# Antibody mutations against bacterial RNA-binding protein S4

The target was the bacterial RNA-binding protein S4, possibly a single domain of it. Its modelled site combined a hydrophobic patch, exposed backbone and lysine-rich helices.

Target sequence: MEIIEFELKDEYIELNKLLKFTGVCDTGGDAKMSIDQGLVKYNNQVETQRRKKVRKGDTIQFQQYQIEIR

Starting antibody Fv: VH: QVQLQQSGPRLVRPSQTLSLTCAISGDSVSNSYVEWSWIRQSPSRGLEWLGRTNFNYRPGNDYAVSVKSRITVNPDTSRNQFTLQLNSVTPEDTALYYCARADMVSEPLSDVFDYWGQGTLVTVSS VL: QSALTQPASVSGSPGQSITISCTGTSSDGVDYDDISWYQQHPDKAPKVLLYEVSKRPSGVSSRFSGSKSGNTASLTISGLQAEDQADYHCSSEASSRTWVFGGGTKLTVL

In silico complex, binder last:
């Protein structure tokens, strides 16, 4: 499991943009499709909302990556 | 208010290096939410994205396949600018060159080039 | 040879509606939910017209609308006005973290 620590400077970031921005997905389309298909976990539960608001303290899991929001 | 101001020579000889500078005001070249790109425009090819630099979590440069062997985009945090170097130019590199910013994170207007430089017409000829 | 194909030109009369297409292929790696459109007047840099297919930035007239179907995005301009005469470009991020633009469409208002 590769840990990515993401420093959030706004109140939140949308899940699909987080996956694209951190580079775990190459494009916004890859991010959206992965969320739609239930491949992404938000705080240990499958998340299918593309625009899920992700905030400090949240954890995202996708493939070999775990993104920790600080 | 973000502004991008371009500078550089307008005539370059074949086989030489084309060098352009984009000075940034109203934002920082090290802003981790944005990417800084060079885009060119010619009648035969329209708008053509060339490459970018950024300071986000997968930092580094990405370049269009067509120019990847000849291009470098470098940030300069001390002068708050970024540069284009395109090596070994030919007349086919004659174009109007723009620098541009894309916000990758913030709503609204994410994933678009929201600010552009004024453009620099570069002619490559003997 | 843009990955995104646009008609080279379109024309319409004042008050009419026109549509500009932007078509790719199934193998181009383009996210058709992220198509953006730029308007470019002569001697000026492109300006964002639409993003995420159909979203309008503040200050862009509701006469501009966007849609997509499969590998085709469409820009529709209703109530054509003389100032709409410009070049229009579609764009998207593609796989491999690159950006692509359509070949551009020159709109003439008759």
């Amino acid at each position: 499991m590769e840990i990515i620590e993401f420093e959030l400077k706004d109140e939140y970031i949308e899940l699909n943009k987080l996956l694209k921005f951190t580079g775990v997905c190459d494009t916004g389309g890859d991010a959206k499709m992965s969320i739609d298909q239930g491949l992404v976990k938000y705080n240990n539960q499958v998340e299918t909302q593309r625009r899920k608001k992700v905030r400090k303290g949240d954890t995202i899991q996708f493939q070999q990556y775990q993104i920790e929001i600080r | 208010q973000v502004q991008l101001q371009q500078s550089g020579p307008r005539l370059v000889r074949p086989s030489q290096t084309l060098s352009l500078t984009c000075a940034i005001s109203g934002d920082s070249v090290s802003n981790s939410y944005v990417e800084w790109s060079w885009i060119r425009q010619s009648p035969s090819r329209g708008l053509e994205w060339l490459g970018r630099t950024n300071f986000n979590y997968r930092p580094g440069n990405d370049y269009a396949v067509s120019v990847k062997s000849r291009i470098t985009v470098n940030p300069d945090t001390s002068r708050n600018q970024f540069t284009l170097q395109l090596n070994s130019v030919t007349p086919e590199d004659t174009a109007l060159y723009y620098c541009a910013r894309a916000d990758m994170v913030s709503e609204p207007l994410s994933d678009v080039f929201d600010y552009w430089g004024q453009g620099t017409l570069v002619t490559v000829s003997s | 040879q843009s990955a995104l194909t646009q008609p080279a030109s379109v024309s319409g009369s004042p008050g009419q509606s026109i549509t500009i297409s932007c078509t790719g292929t199934s193998s181009d790696g383009v996210d058709y939910d992220d198509i953006s459109w730029y308007q470019q007047h002569p001697d000026k840099a492109p300006k964002v017209l639409l993003y995420e297919v159909s979203k309008r930035p503040s200050g862009v007239s509701s006469r501009f609308s966007g849609s997509k179907s499969g590998n085709t995005a469409s820009l529709t301009i209703s109530g054509l006005q003389a100032e709409d005469q410009a070049d229009y470009h579609c764009s998207s991020e593609a796989s491999s973290r690159t950006w692509v633009f359509g070949g551009g469409t020159k709109l003439t208002v008759l």

All structures and effects here came from computational prediction, and real binding may differ. H: and L: mark the heavy and light chains, each numbered sequentially; unprefixed residues belong to the target. Every design was made from, and compared with, the best so far, called the template.

## Design 1: D to W at position H:103, L to Y at H:109, D to E at L:34

L:D34 formed a salt bridge with K32, while H:D103 and H:L109 had no steady contacts. The design ranked higher and became the template. The pose shifted, L:E34 paired with K17, and H:E107 no longer lay near the like-charged E14. Neither new aromatic made steady contact. Better charge matching may have helped, though no mutation was isolated.

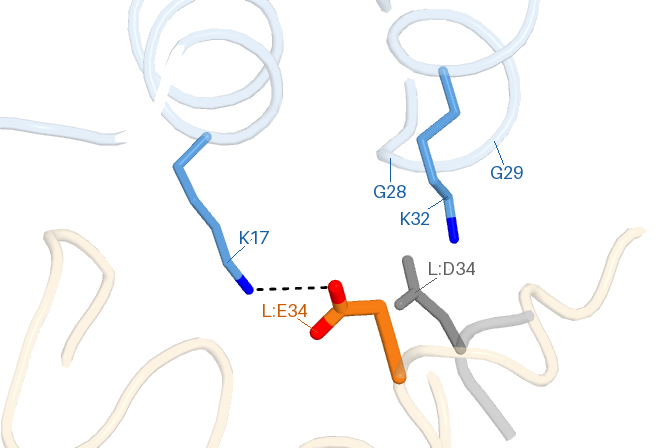
D to E at position L:34 with K17 and K32; the old side chain is gray, the new one orange and target residues blue. Here and below, any dashes link polar atoms that lie close in one sampled model; the description keeps to bonds found in a majority of the models.

## Design 2: E to T at position H:107, D to T at H:111, A to G at L:94

H:D111 bridged K17 and K20; H:E107 grazed D10, and L:A94 grazed T27. Computed binding held about level, and the template stayed. H:T107 hydrogen-bonded to D10, perhaps offsetting the salt bridges that neutral H:T111 could not make.

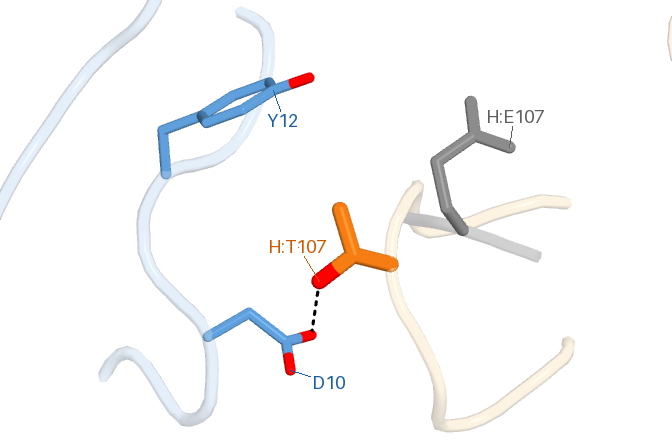
E to T at position H:107, with D10 and Y12.

## Design 3: N to V at position H:56, E to D at L:52, S to K at L:95

H:N56 rested against F21, L:E52 bridged K17 and R51, and L:S95 brushed T27. This design ranked far lower and was dropped. No reliable pose emerged, so shortening an acid and adding a lysine near a basic surface were only possible causes.

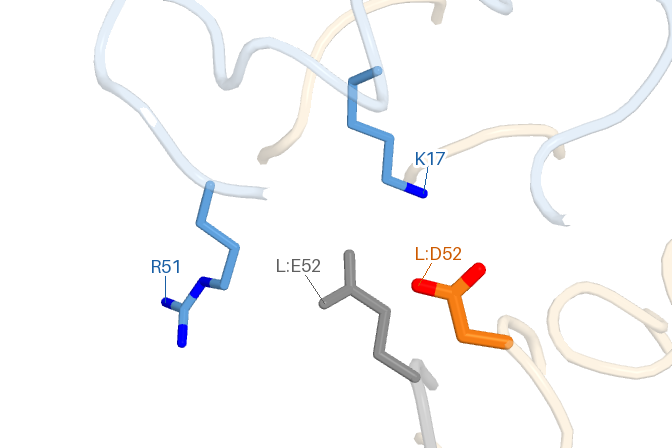
E to D at position L:52, with K17 and R51.

## Design 4: Y to F at position H:33, N to Q at H:56

Both original residues touched F21, and H:Y33 also lay against K9 and hydrogen-bonded to the E7 backbone. Computed binding went down, leaving the template unchanged. Both replacements kept the packing, but phenylalanine, lacking a hydroxyl, lost the hydrogen bond. That probably mattered, although H:Q56 may have contributed.

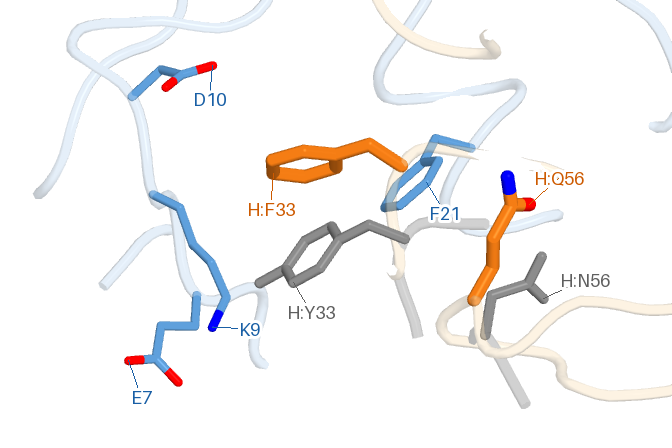
Y to F at position H:33 and N to Q at H:56, with E7, K9 and F21.

## Design 5: D to G at position H:111, E to D at L:34

Both acids paired with K17, and H:D111 also with K20. The mutations were predicted to weaken binding and were discarded. Glycine made no steady contact, the shorter L:D34 only skimmed the target, and L:E52 lost R51. Poorer pairing with the basic surface was the likely cost.

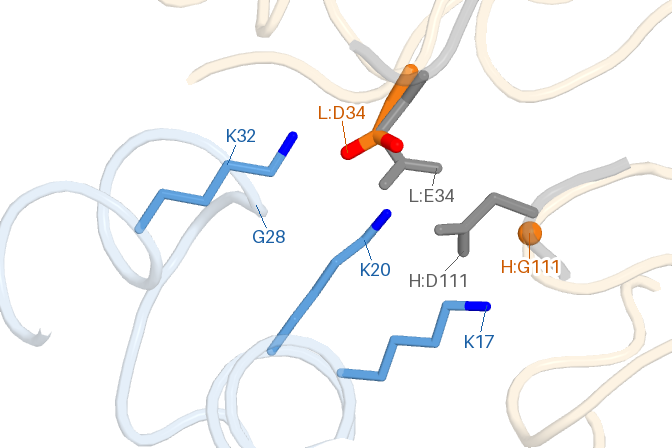
E to D at position L:34 and D to G at H:111, with K17, K20 and K32.

## Design 6: Y to L at position H:57, D to Y at L:31

H:Y57 covered I4, F6, F21 and T22 and hydrogen-bonded to the E7 backbone; L:D31 engaged K32 and the G29 backbone. The pair ranked lower and was set aside. L:Y31 found G29, D30 and M33, but H:L57 retained only T22, suggesting that leucine could not replace tyrosine's broad ring and hydroxyl.

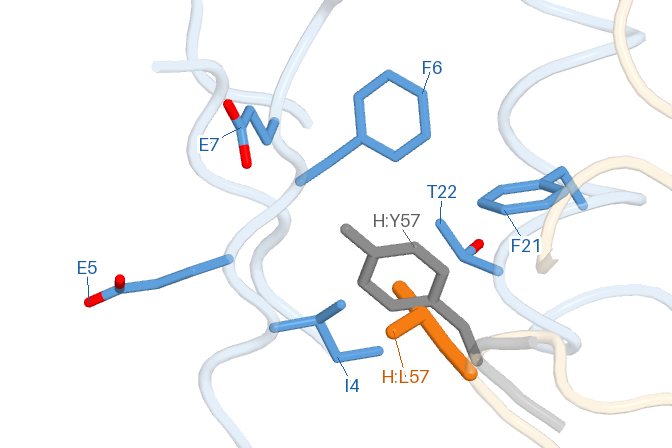
Y to L at position H:57, with I4, F6, E7, F21 and T22.

## Design 7: M to E at position H:104, Y to L at H:109

H:M104 leaned on F21, while H:Y109 had no steady partner. Computed binding fell, so the template stood. H:E104 still touched F21, and H:L109 made no lasting contact. Either a charge beside that ring in this pose or the loss of tyrosine could have been responsible.

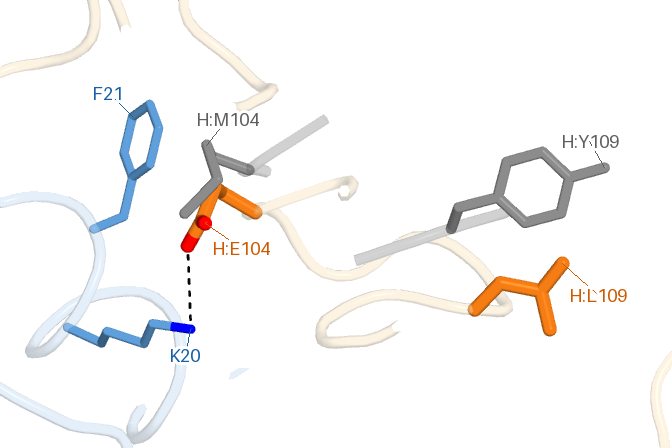
M to E at position H:104 and Y to L at H:109, with K20 and F21.

## Design 8: Y to I at position H:33, R to E at H:58

H:Y33 contacted K9, F21 and the E7 backbone, and H:R58 sat against G23. Ranking far lower, the design was not kept. It could not be placed confidently; removing the tyrosine, reversing the charge, or both may have unsettled the interface.

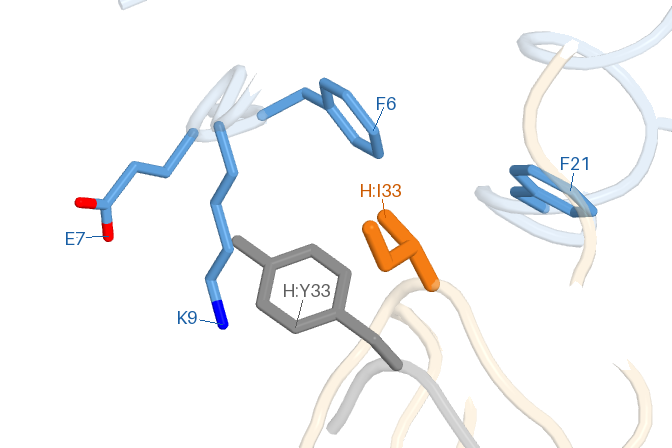
Y to I at position H:33, with F6, E7, K9 and F21.

## Design 9: S to K at position H:32, A to G at L:94

H:S32 and L:A94 made only glancing contact, with F21 and T27 respectively. Computed binding went up, and both mutations entered the template. H:K32 formed a salt bridge with E7. L:G94 had no steady contact, but neighboring L:E93 gained a hydrogen bond to the G28 backbone. The new charge pair was a plausible cause, though glycine's flexibility may also have helped.

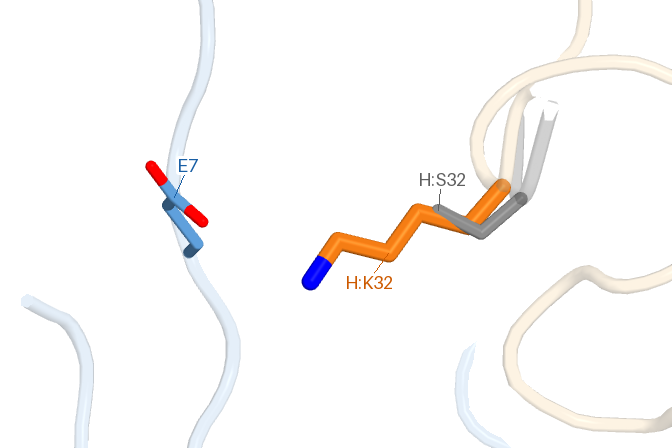
S to K at position H:32, with E7.

## Design 10: M to E at position H:104, D to Q at L:31

H:M104 lay against F21, and L:D31 paired with K32. The design ranked higher and replaced the template. Neither new residue held a contact, and salt bridges from L:D33 to K32 and L:E52 to R51 also vanished. However, L:Y32 settled against G29 and K32, possibly compensating. H:E104 had also appeared in design 7, so its value probably depended on context, or L:Q31 supplied the gain.

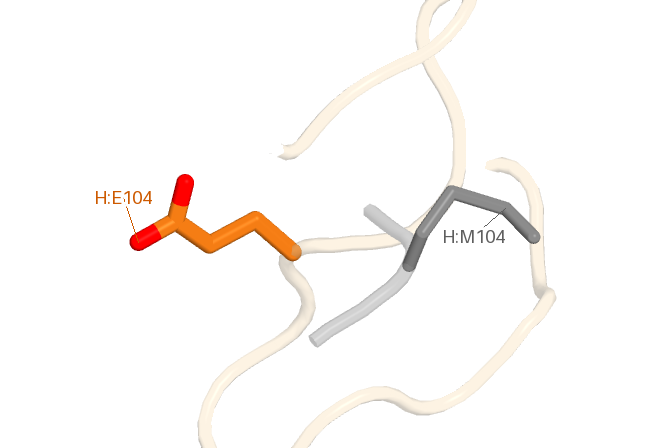
M to E at position H:104, with the old binder laid onto the new pose.

## Design 11: Q to G at position L:31, V to A at L:53

Neither original residue steadily touched the target. The ranking was essentially unchanged, and the template was retained. The smaller replacements also lacked contacts, consistent with tolerant positions; new contacts from H:R58 to G23 and H:Y109 to K9 brought no evident benefit.

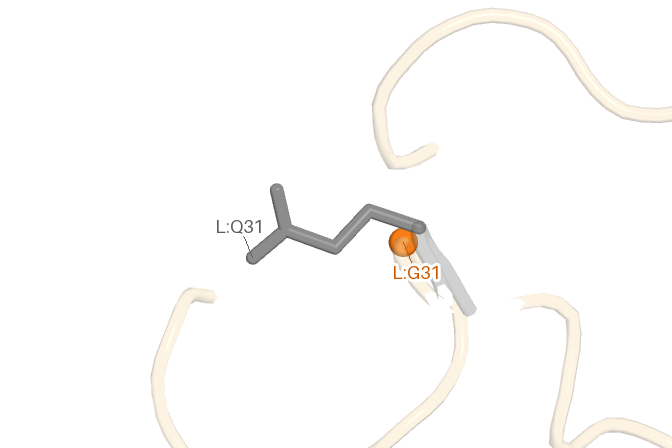
Q to G at position L:31, with no target residue close enough to draw.

## Design 12: A to L at position H:102, V to A at H:112, W to E at L:99

None of these residues had a steady target partner. Together the mutations were predicted to strengthen binding, and all were carried forward. The replacements made no steady contact either, but H:E104 gained a salt bridge with K9 and H:P108 packed against that lysine. Indirect reshaping of the CDR-H3 loop was a possible explanation.

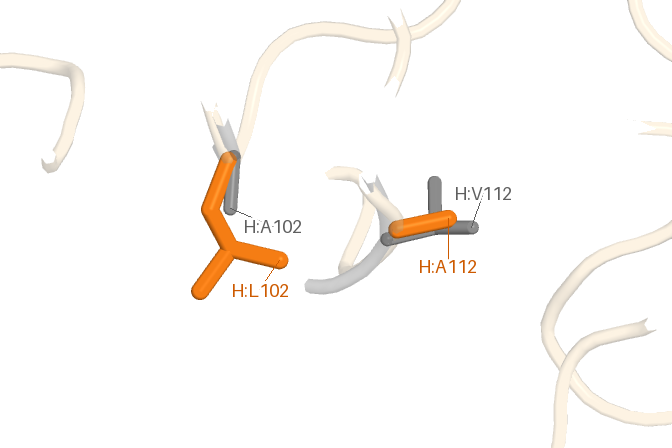
A to L at position H:102 and V to A at H:112, with no target residue close enough to draw.

## Design 13: R to Y at position H:58, E to Y at L:52

H:R58 hydrogen-bonded to the G23 backbone, and L:E52 paired with K17. Computed binding dropped sharply, and the template stayed. There was no dependable pose to interpret, but bulky neutral rings may have suited these polar contacts poorly.

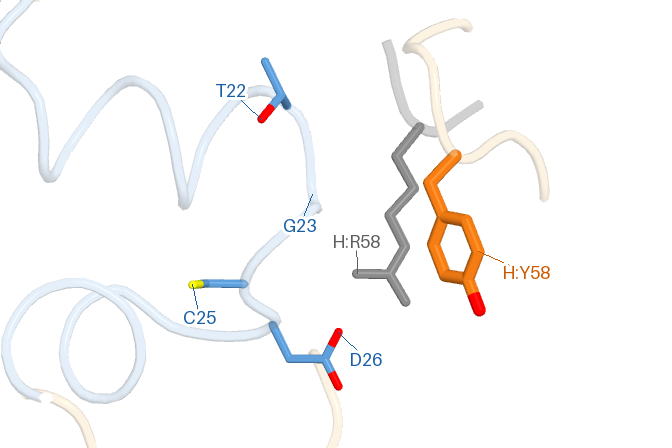
R to Y at position H:58, laid onto the earlier design's pose, with T22, G23 and D26.

## Design 14: Y to W at position H:109, E to S at L:93

By now H:Y109 nestled among F6, L8, I13 and F21 and hydrogen-bonded to the K9 backbone. L:E93 bridged K20 and bonded to the G28 and G29 backbone. The design ranked far lower and was discarded. Tryptophan kept much of the packing but lost L8 and the K9 bond, while serine merely brushed K20. Either set of losses could have explained the drop.

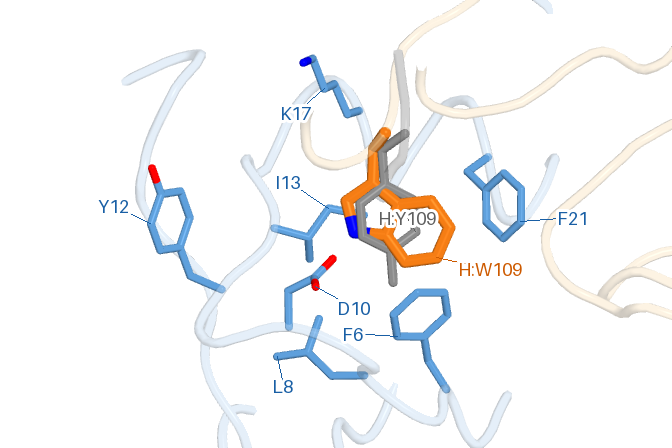
Y to W at position H:109, with F6, L8, I13, K17 and F21.

## Design 15: Y to L at positions H:33 and H:57, E to D at L:93

Both tyrosines touched F21 and bonded to the E7 backbone, while L:E93 paired with K20. The mutations were predicted to weaken binding greatly and were not adopted. The leucines lost F21 and E7, and the shorter L:D93 kept its backbone bonds but missed K20. Salt bridges from H:K32 and H:E104 also disappeared, suggesting that the disruption spread.

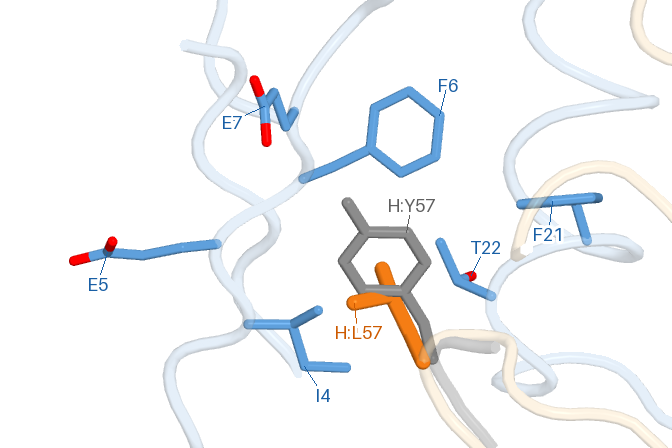
Y to L at position H:57, with F6, E7, F21 and T22.

## The resulting antibody

Design 12 was the best overall, ranking far higher than the starting antibody, with a confidently predicted interface.

Final sequence: VH: QVQLQQSGPRLVRPSQTLSLTCAISGDSVSNKYVEWSWIRQSPSRGLEWLGRTNFNYRPGNDYAVSVKSRITVNPDTSRNQFTLQLNSVTPEDTALYYCARLWEVSEPYSDAFDYWGQGTLVTVSS VL: QSALTQPASVSGSPGQSITISCTGTSSDGVQYDEISWYQQHPDKAPKVLLYEVSKRPSGVSSRFSGSKSGNTASLTISGLQAEDQADYHCSSEGSSRTEVFGGGTKLTVL

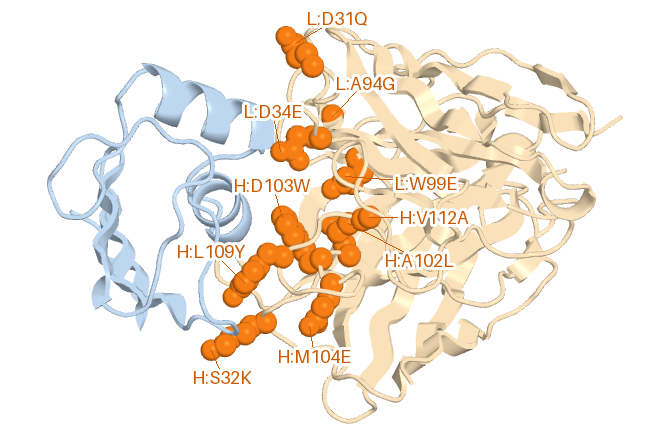
The final complex, with the target pale blue, the binder pale orange and mutated side chains as orange spheres.

## What the predictions favored

On the hydrophobic patch around F6 and F21, the predictions favored tyrosines at H:33, H:57 and H:109, each combining ring packing with a hydrogen bond to target backbone. H:W103 added packing against K20 and F21, as did L:Y32 against G29 and M33.

Around that patch, they favored complementary charges: acids at H:111, L:34, L:52 and L:93 facing K17, K20 and K32, glutamate at H:104 facing K9, and lysine at H:32 facing E7. Arginine at H:58 held the G23 backbone.

Because mutations came in groups, the warnings were inferences. The predictions argued against replacing the three heavy-chain tyrosines, even with other aromatics, substituting H:R58, or shortening or neutralizing the light-chain glutamates that reached the target's lysines.